Q: The target is the leucine-responsive regulatory protein, Lrp, from Archaea, and the sequence may cover only one domain of it: MDEKDRDILNLLIDNSRISNTEIAKVLNVSEGTVRKRIKKMIDEGIIKRFTVETSDNTIDALILVKIDNKKYKEVLQRLRARYYEIYEFSGRIDVAIRIKTDSTDNLNRIVDQIREIEGVVDTDTLIRLQ
The binder is a nanobody, numbered straight along the chain shown: QVQLVESGGGLVQAGDSLRLSCAASGRISSDGRMAWFRQAPGKEREFVAAIRWSGDYPYYADSVRGRFTISKDNAKNTVNLRMNSLKSEDTAIYYCAAVQPPTGGEVTDPSLYDYWGQGTQVTVSS

Predicted structure:
Amino acid sequence: MDEKDRDILNLLIDNSRISNTEIAKVLNVSEGTVRKRIKKMIDEGIIKRFTVETSDNTIDALILVKIDNKKYKEVLQRLRARYYEIYEFSGRIDVAIRIKTDSTDNLNRIVDQIREIEGVVDTDTLIRLQ
Amino acid sequence: QVQLVESGGGLVQAGDSLRLSCAASGRISSDGRMAWFRQAPGKEREFVAAIRWSGDYPYYADSVRGRFTISKDNAKNTVNLRMNSLKSEDTAIYYCAAVQPPTGGEVTDPSLYDYWGQGTQVTVSS
Repeated sequence: MDEKDRDILNLLIDNSRISNTEIAKVLNVSEGTVRKRIKKMIDEGIIKRFTVETSDNTIDALILVKIDNKKYKEVLQRLRARYYEIYEFSGRIDVAIRIKTDSTDNLNRIVDQIREIEGVVDTDTLIRLQ
Repeated sequence: QVQLVESGGGLVQAGDSLRLSCAASGRISSDGRMAWFRQAPGKEREFVAAIRWSGDYPYYADSVRGRFTISKDNAKNTVNLRMNSLKSEDTAIYYCAAVQPPTGGEVTDPSLYDYWGQGTQVTVSS
């Protein structure tokens, strides 16, 4: 990724609705160059997606999971199979699972299902405030 | 961009087996997932199975666990669904789906999948 690619990314981060023509004008390059570079960055996974941010009441939570050492691999495999966003840790917590949902009922259902997995010792749910 | 094309559907008798295949054009990230969903007439789309694009993390709906096997071939950019012991309840249009980097959700939620195929019909006569 070169300096032009980074400049394109910065303009898109600031305003993802900016046109290729306007990017080209700002960066003093052709619109065709901008289009090709953006397509390449999407194809290479540098640009993952275009999305919108809303002011809706989406819950963003981390479910912290402690796993019995004897069942660590089995439980981790089950969690990785079912949940998209999961992180391993080496401290007091073994795994964190990120959940974004629009209902506390759905969050509670997920926590209950994780707690029912044989080998899950404890969970703690952190809801992001800001 | 990812485009998905399913194949392998058809008419079979209860107890038979079928193998569905889904070919993806374009890159699937290592964090991504591919899945099969199905929809019977007049019903909502339901989850069948999912697999992580890196590693080997299959997940199955309870209704198919033990009968269906999801597998992938990263080199051919395909995911397959081997369906054994088919029942009339398995009759549906089967859709391949894919999602790139996850946004915090369950693999069973169809709203989280970015890319969908056109579907392939599976009909199981009793």
Where does it sit on the target?

A: Every structure here is a model and every verdict on binding is a calculated score, with no laboratory measurement behind either. Lrp proteins are known as DNA-binding transcription regulators. In the model, the nanobody covers a stretch of the target from R80 to E85, along with K48, R49, K100, R109 and I110. That surface is rich in positive charge. The third loop, CDR3, does most of the work: backbone hydrogen bonds join G104 to E85 and K100, G105 to Y84, and V107 to R82. E106 forms salt bridges with the target's R82 and R109, and D114 forms one with R49. From CDR2, Y57 and Y59 cover Q77, R80, A81 and R82. From CDR1, R33 bonds to the backbone of R80, A81 and Y83.

Q: Take a first mutant with two changes, R to K at position 27 in CDR1 and Y to V at position 59 in CDR2. How does it fare?

A: It is predicted to bind far worse than the starting design, which stays the running best. R27 makes only light contact with the target's D43 and E44, and K keeps its positive charge. Y59 lies against A81 and R82 and hydrogen-bonds to R82. V has neither the ring nor the hydroxyl, so losing that bond is a likely cause, though the two changes aren't separated. The model finds no reliable placement for either new residue.

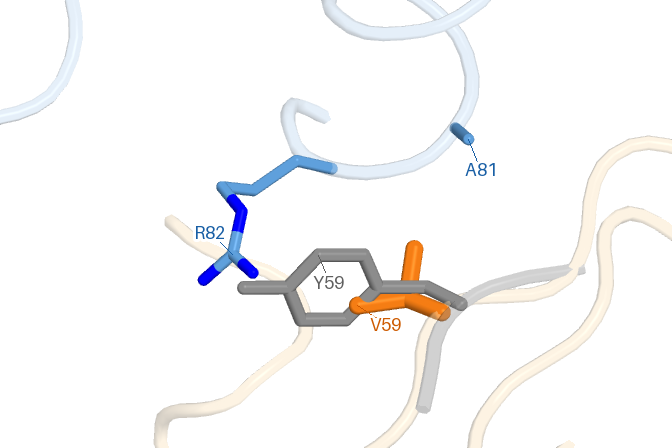
Close-up of the Y to V change at position 59, with the old side chain in gray, the new one in orange and the target's A81 and R82 in blue. In every panel, a dashed line is a polar contact in that particular model; the description keeps to bonds found in a majority of the models.

Q: Next, R to S at position 27, together with P to A at position 102 in CDR3?

A: The predicted effect is close to neutral, so neither change is carried forward. S27 loses the light contact with the target's D43 and E44, while A102 still rests against Y84, as P102 does. A small nonpolar side chain seems to be enough at 102, which may be why so little shifts.

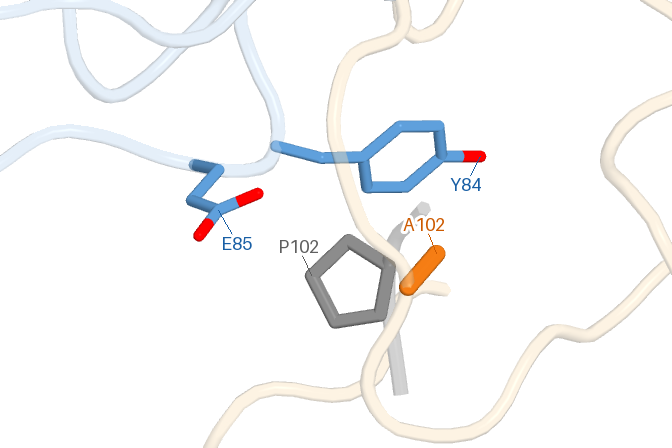
Close-up of the P to A change at position 102, with the target's Y84 and E85.

Q: What about G to D at position 105 and L to F at position 112, both in CDR3?

A: This mutant ranks far lower than the running best, and both changes are dropped. G105 pairs backbone to backbone with the target's Y84, and L112 lightly touches the same residue. Both replacements are larger, so crowding around Y84 is a plausible reason. The pair can't show which change matters more, and the model doesn't place either residue with confidence.

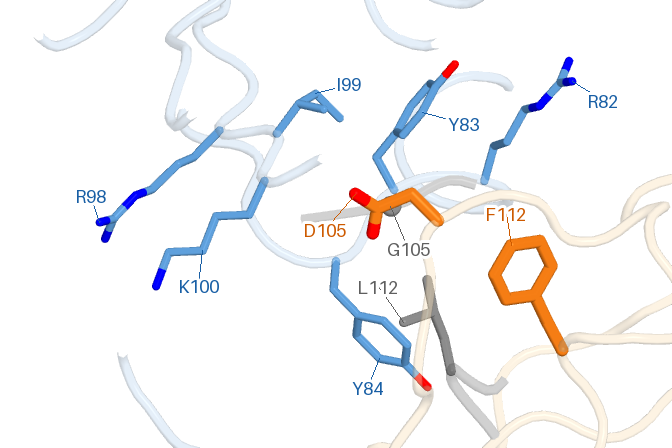
Close-up of the G to D change at position 105 and the L to F change at position 112, with the target's R82, Y83, Y84, R98, I99 and K100.

Q: And G to A at position 105 by itself?

A: The calculation strongly disfavors it, and the running best is unchanged. Here a single change isolates the position. A adds just one methyl group to G, yet the bond to the target's Y84 is no longer modelled reliably. The likely reading is that there is little room for any side chain at 105.

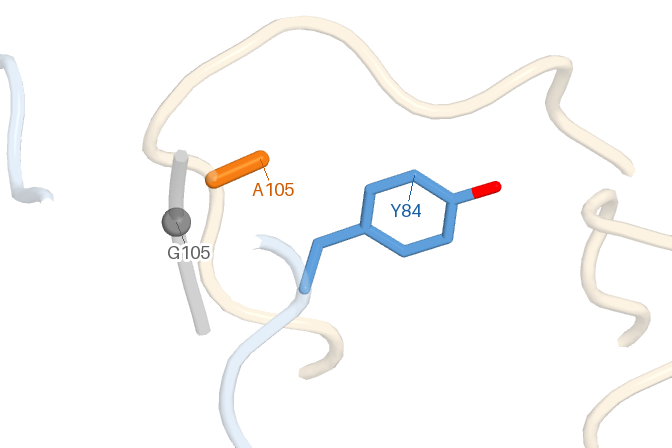
Close-up of the G to A change at position 105, with the target's Y84.

Q: Suppose position 105 goes from G to S, and position 113, also in CDR3, from Y to G?

A: The modelled interaction gets weaker, by a plain margin, and neither change is kept. S is small and polar, but it is still a side chain where G has none, which fits the same idea of limited room beside the target's Y84. Y113 has no lasting contact with the target, so its own share in the result stays open.

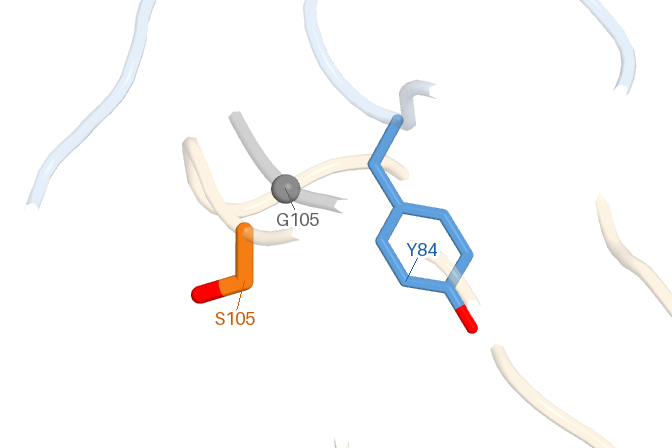
Close-up of the G to S change at position 105, with the target's Y84.

Q: Now Y to L at position 57 in CDR2, with G to A at position 105?

A: This one is predicted to bind worse than the running best, which stands. Y57 lies across the target's Q77, R80 and A81, and L would offer them a greasy side chain with no ring or hydroxyl. But A105 is already harmful alone, so it may account for the loss, and the mutant says little about L57.

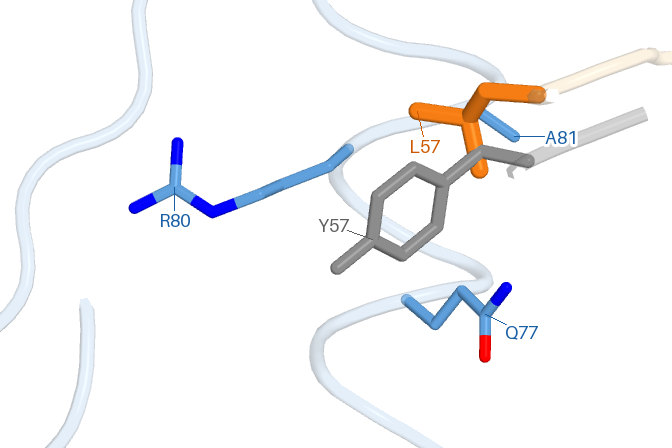
Close-up of the Y to L change at position 57, with the target's Q77, R80 and A81.

Q: Y to F at position 57, and V to F at position 107 in CDR3?

A: The predicted effect is strongly negative, and the running best keeps both of its residues. F57 retains the ring and loses only the hydroxyl. F107 is the larger step: V107 sits against the target's R82 and pairs with it through the backbone, and a bulky ring may not fit there. That is an inference, since the two changes come together and neither is placed reliably.

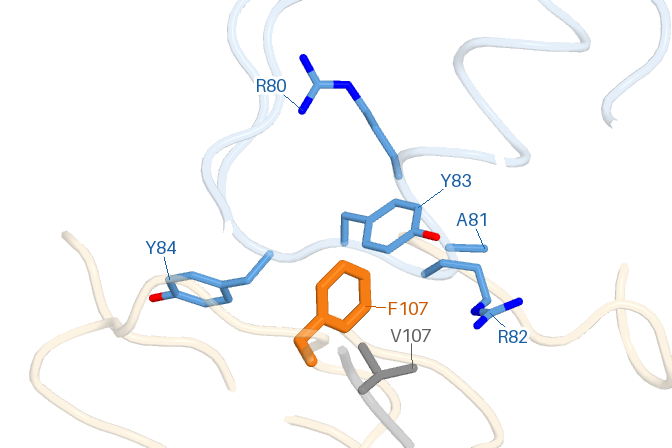
Close-up of the V to F change at position 107, with the target's R80, A81, R82, Y83 and Y84.

Q: P to T at position 58 in CDR2, with G to I at position 104 in CDR3?

A: The mutant falls far below the running best, so both changes are left behind. P58 only brushes the target's A81. G104 has more to lose, with backbone hydrogen bonds to E85 and K100. I puts a bulky side chain where there was none, which probably disturbs that pairing, although T58 can't be ruled out as a contributor.

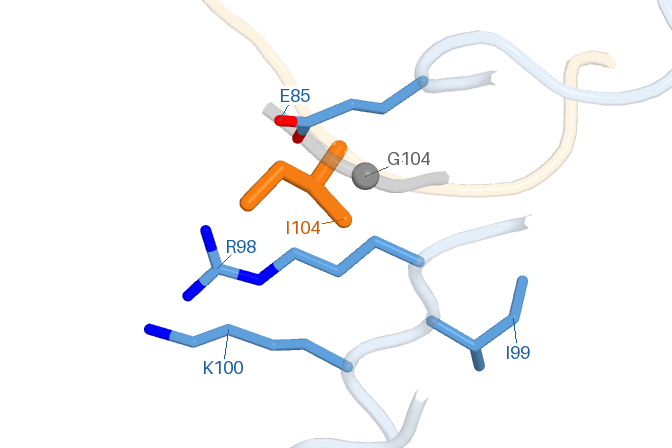
Close-up of the G to I change at position 104, with the target's E85, R98, I99 and K100.

Q: E to R at position 106, and V to S at position 107?

A: Binding is predicted to be far worse, and the running best is still the starting design. E106 forms salt bridges with the target's R82 and R109 and also touches Y83 and I110. R reverses the charge, so attraction would turn into repulsion, a likely reason for the drop. S107 is smaller and more polar than V, and its part can't be separated.

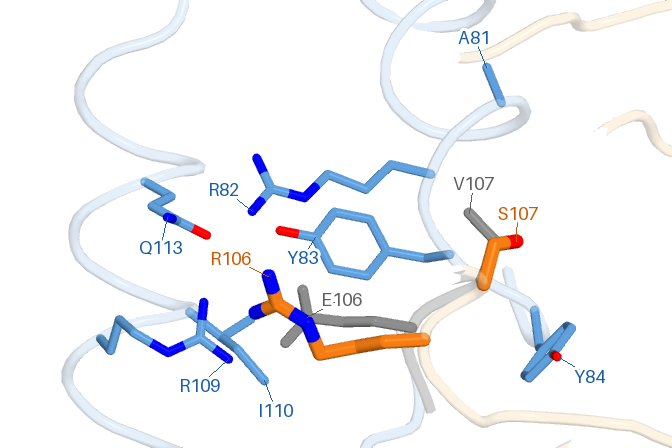
Close-up of the E to R change at position 106 and the V to S change at position 107, the mutant laid onto the earlier design's pose, with the target's A81, R82, Y83, Y84, R109, I110 and Q113.

Q: Y to S at position 113, alone?

A: The calculation favors it, and S113 is carried forward into a new running best. The contacts don't explain why. Neither Y nor S at 113 has a lasting contact with the target, and the binder's R33 even loses its bond to the backbone of A81.

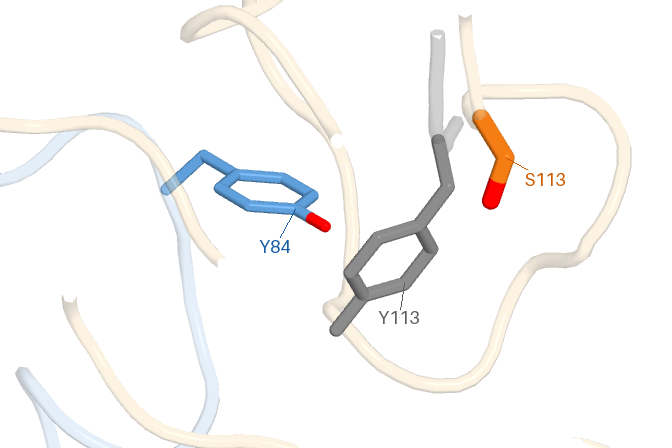
Close-up of the Y to S change at position 113, with the target's Y84.

Q: On top of S113, G to L at position 26 in CDR1 and P to G at position 101 in CDR3?

A: The mutant ranks higher than the running best, and both changes are kept. G26 touches nothing on the target, whereas L26 rests on D43, and next to it R27 gains a backbone pairing with D43. G101 keeps only a slight contact, now with K48 as well as R49, while Q100 settles on K48 and D114 on R49. L's extra bulk probably helps CDR1 reach the target, but the credit can't be divided between the two changes.

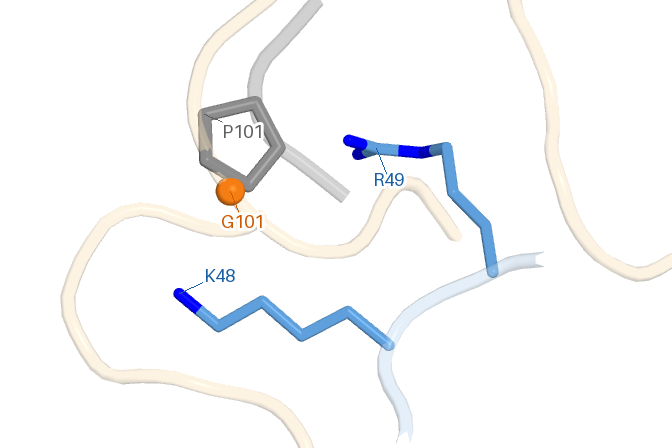
Close-up of the P to G change at position 101, the old binder laid onto the new pose, with the target's K48 and R49.

Q: T to S at position 103 in CDR3?

A: Its rank is about level with the running best, so T103 stays for now. Both residues lie against the target's Y84. S is T without a methyl group and keeps the hydroxyl, so a small effect is unsurprising.

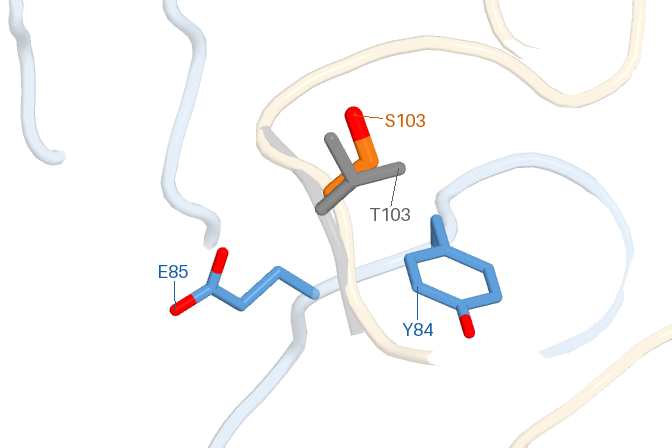
Close-up of the T to S change at position 103, with the target's Y84 and E85.

Q: G to N at position 104, alone?

A: It is predicted to bind worse, and G104 remains. N104 does reach the target, with its side chain bonding to the backbone of K100, and G101 gains a backbone bond to K48. In exchange, G104's own backbone pairing with K100 goes, as do the contacts of P102 with E85 and Y115 with I42. The new side chain probably costs more than its bond returns.

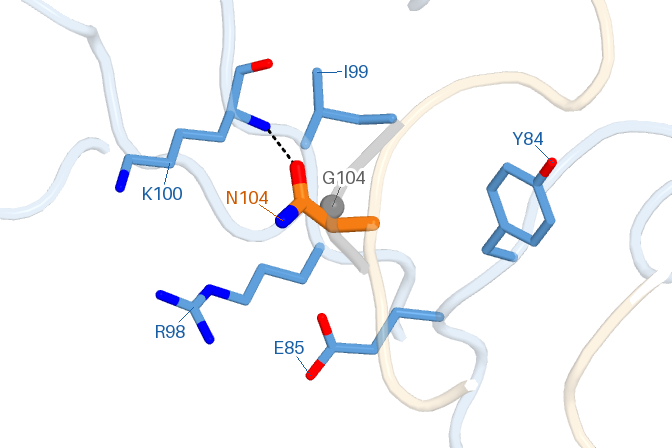
Close-up of the G to N change at position 104, with the target's Y84, E85, R98, I99 and K100.

Q: R to N at position 33 in CDR1, combined with T to S at position 103?

A: The modelled interaction gets stronger, and N33 and S103 both join the running best. N33 gives up R33's bonds to the target's backbone but hydrogen-bonds to Y84 and still lies against it. R52 in CDR2, previously close to the like-charged R80, now bonds to the backbone of R80 and Y83. S103 gains a bond to E85, while Q100 loses one to R49. Taking one positive charge away from this arginine-rich surface may be what helps. S103 alone is about neutral, so N33, or the pairing, probably matters more.

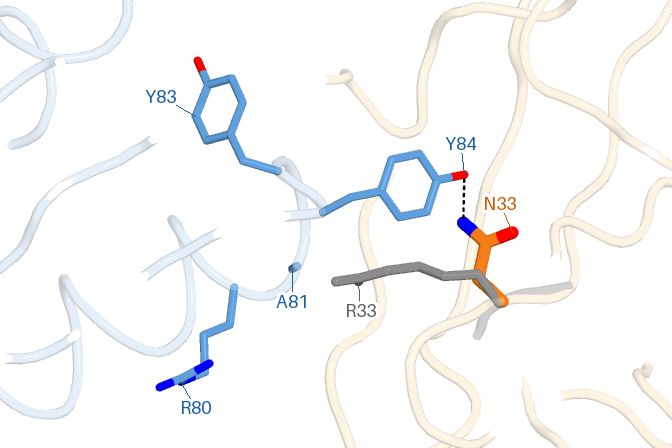
Close-up of the R to N change at position 33, with the target's R80, A81, Y83 and Y84.

Q: L back to G at position 26, with G to A at position 32, also in CDR1?

A: This mutant is predicted to bind far worse, and the running best keeps L26 and G32. G26 loses the contact with the target's D43, and R27's backbone pairing with D43 goes too, as do N33's bond to Y84 and Q100's contact with K48. Losing L's nonpolar bulk is a plausible cause. A32 touches nothing on the target, yet its effect isn't isolated.

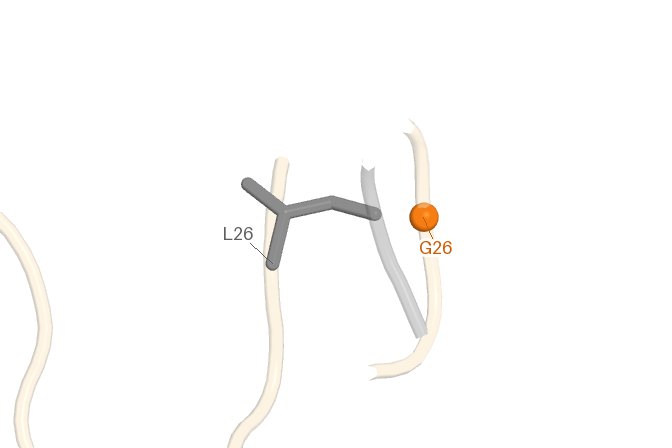
Close-up of the L to G change at position 26, the old binder laid onto the new pose, with no target residue close enough to be drawn.

Q: Which design comes out on top?

A: The one carrying L26, N33, G101, S103 and S113. It ranks far above the starting design, and its modelled interface is held with moderate confidence. Its sequence is: QVQLVESGGGLVQAGDSLRLSCAASLRISSDGNMAWFRQAPGKEREFVAAIRWSGDYPYYADSVRGRFTISKDNAKNTVNLRMNSLKSEDTAIYYCAAVQGPSGGEVTDPSLSDYWGQGTQVTVSS

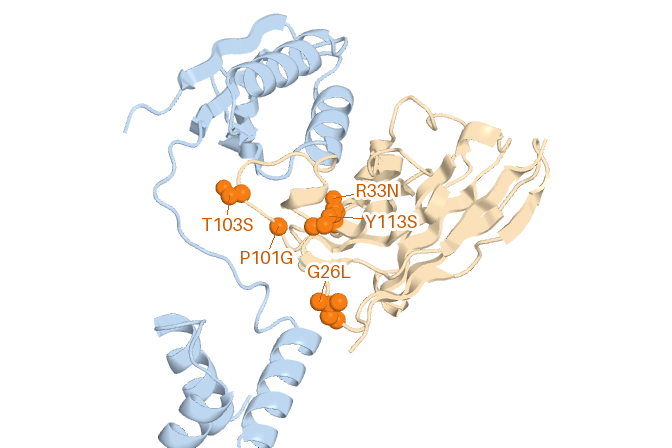
The whole final complex, with the target in pale blue, the binder in pale orange and the side chains that differ from the start as orange spheres.

Q: So what does this target want from a binder?

A: The predictions favor a CDR3 that runs its backbone along the target's R82, Y84, E85 and K100. Position 105 should stay G: A fails alone, and S and D fail in company. Position 104 also favors G, since N alone is worse and I, paired with another change, is far worse. V suits 107, though F and S there were tried only alongside other changes.

The positive patch calls for acidic side chains. E106 faces R82 and R109, D114 faces R49, and in the final model D31 pairs with K48. Putting R at 106 is best avoided, with the caution that it was tested together with S107.

In CDR2, keeping Y at 57 and 59 is the safer choice, as both cover the R80 to R82 stretch, but no change at either was tested alone. In CDR1, a nonpolar L at 26 and a small, polar, uncharged N at 33 are favored, each with some doubt because other changes came with them. Positions 102 and 103 are more forgiving: A for P, tested with S27, and S for T each leave the prediction about level.

Finally, contacts aren't the whole story. S113 helps without touching the target, and N104 gains a bond yet ranks lower.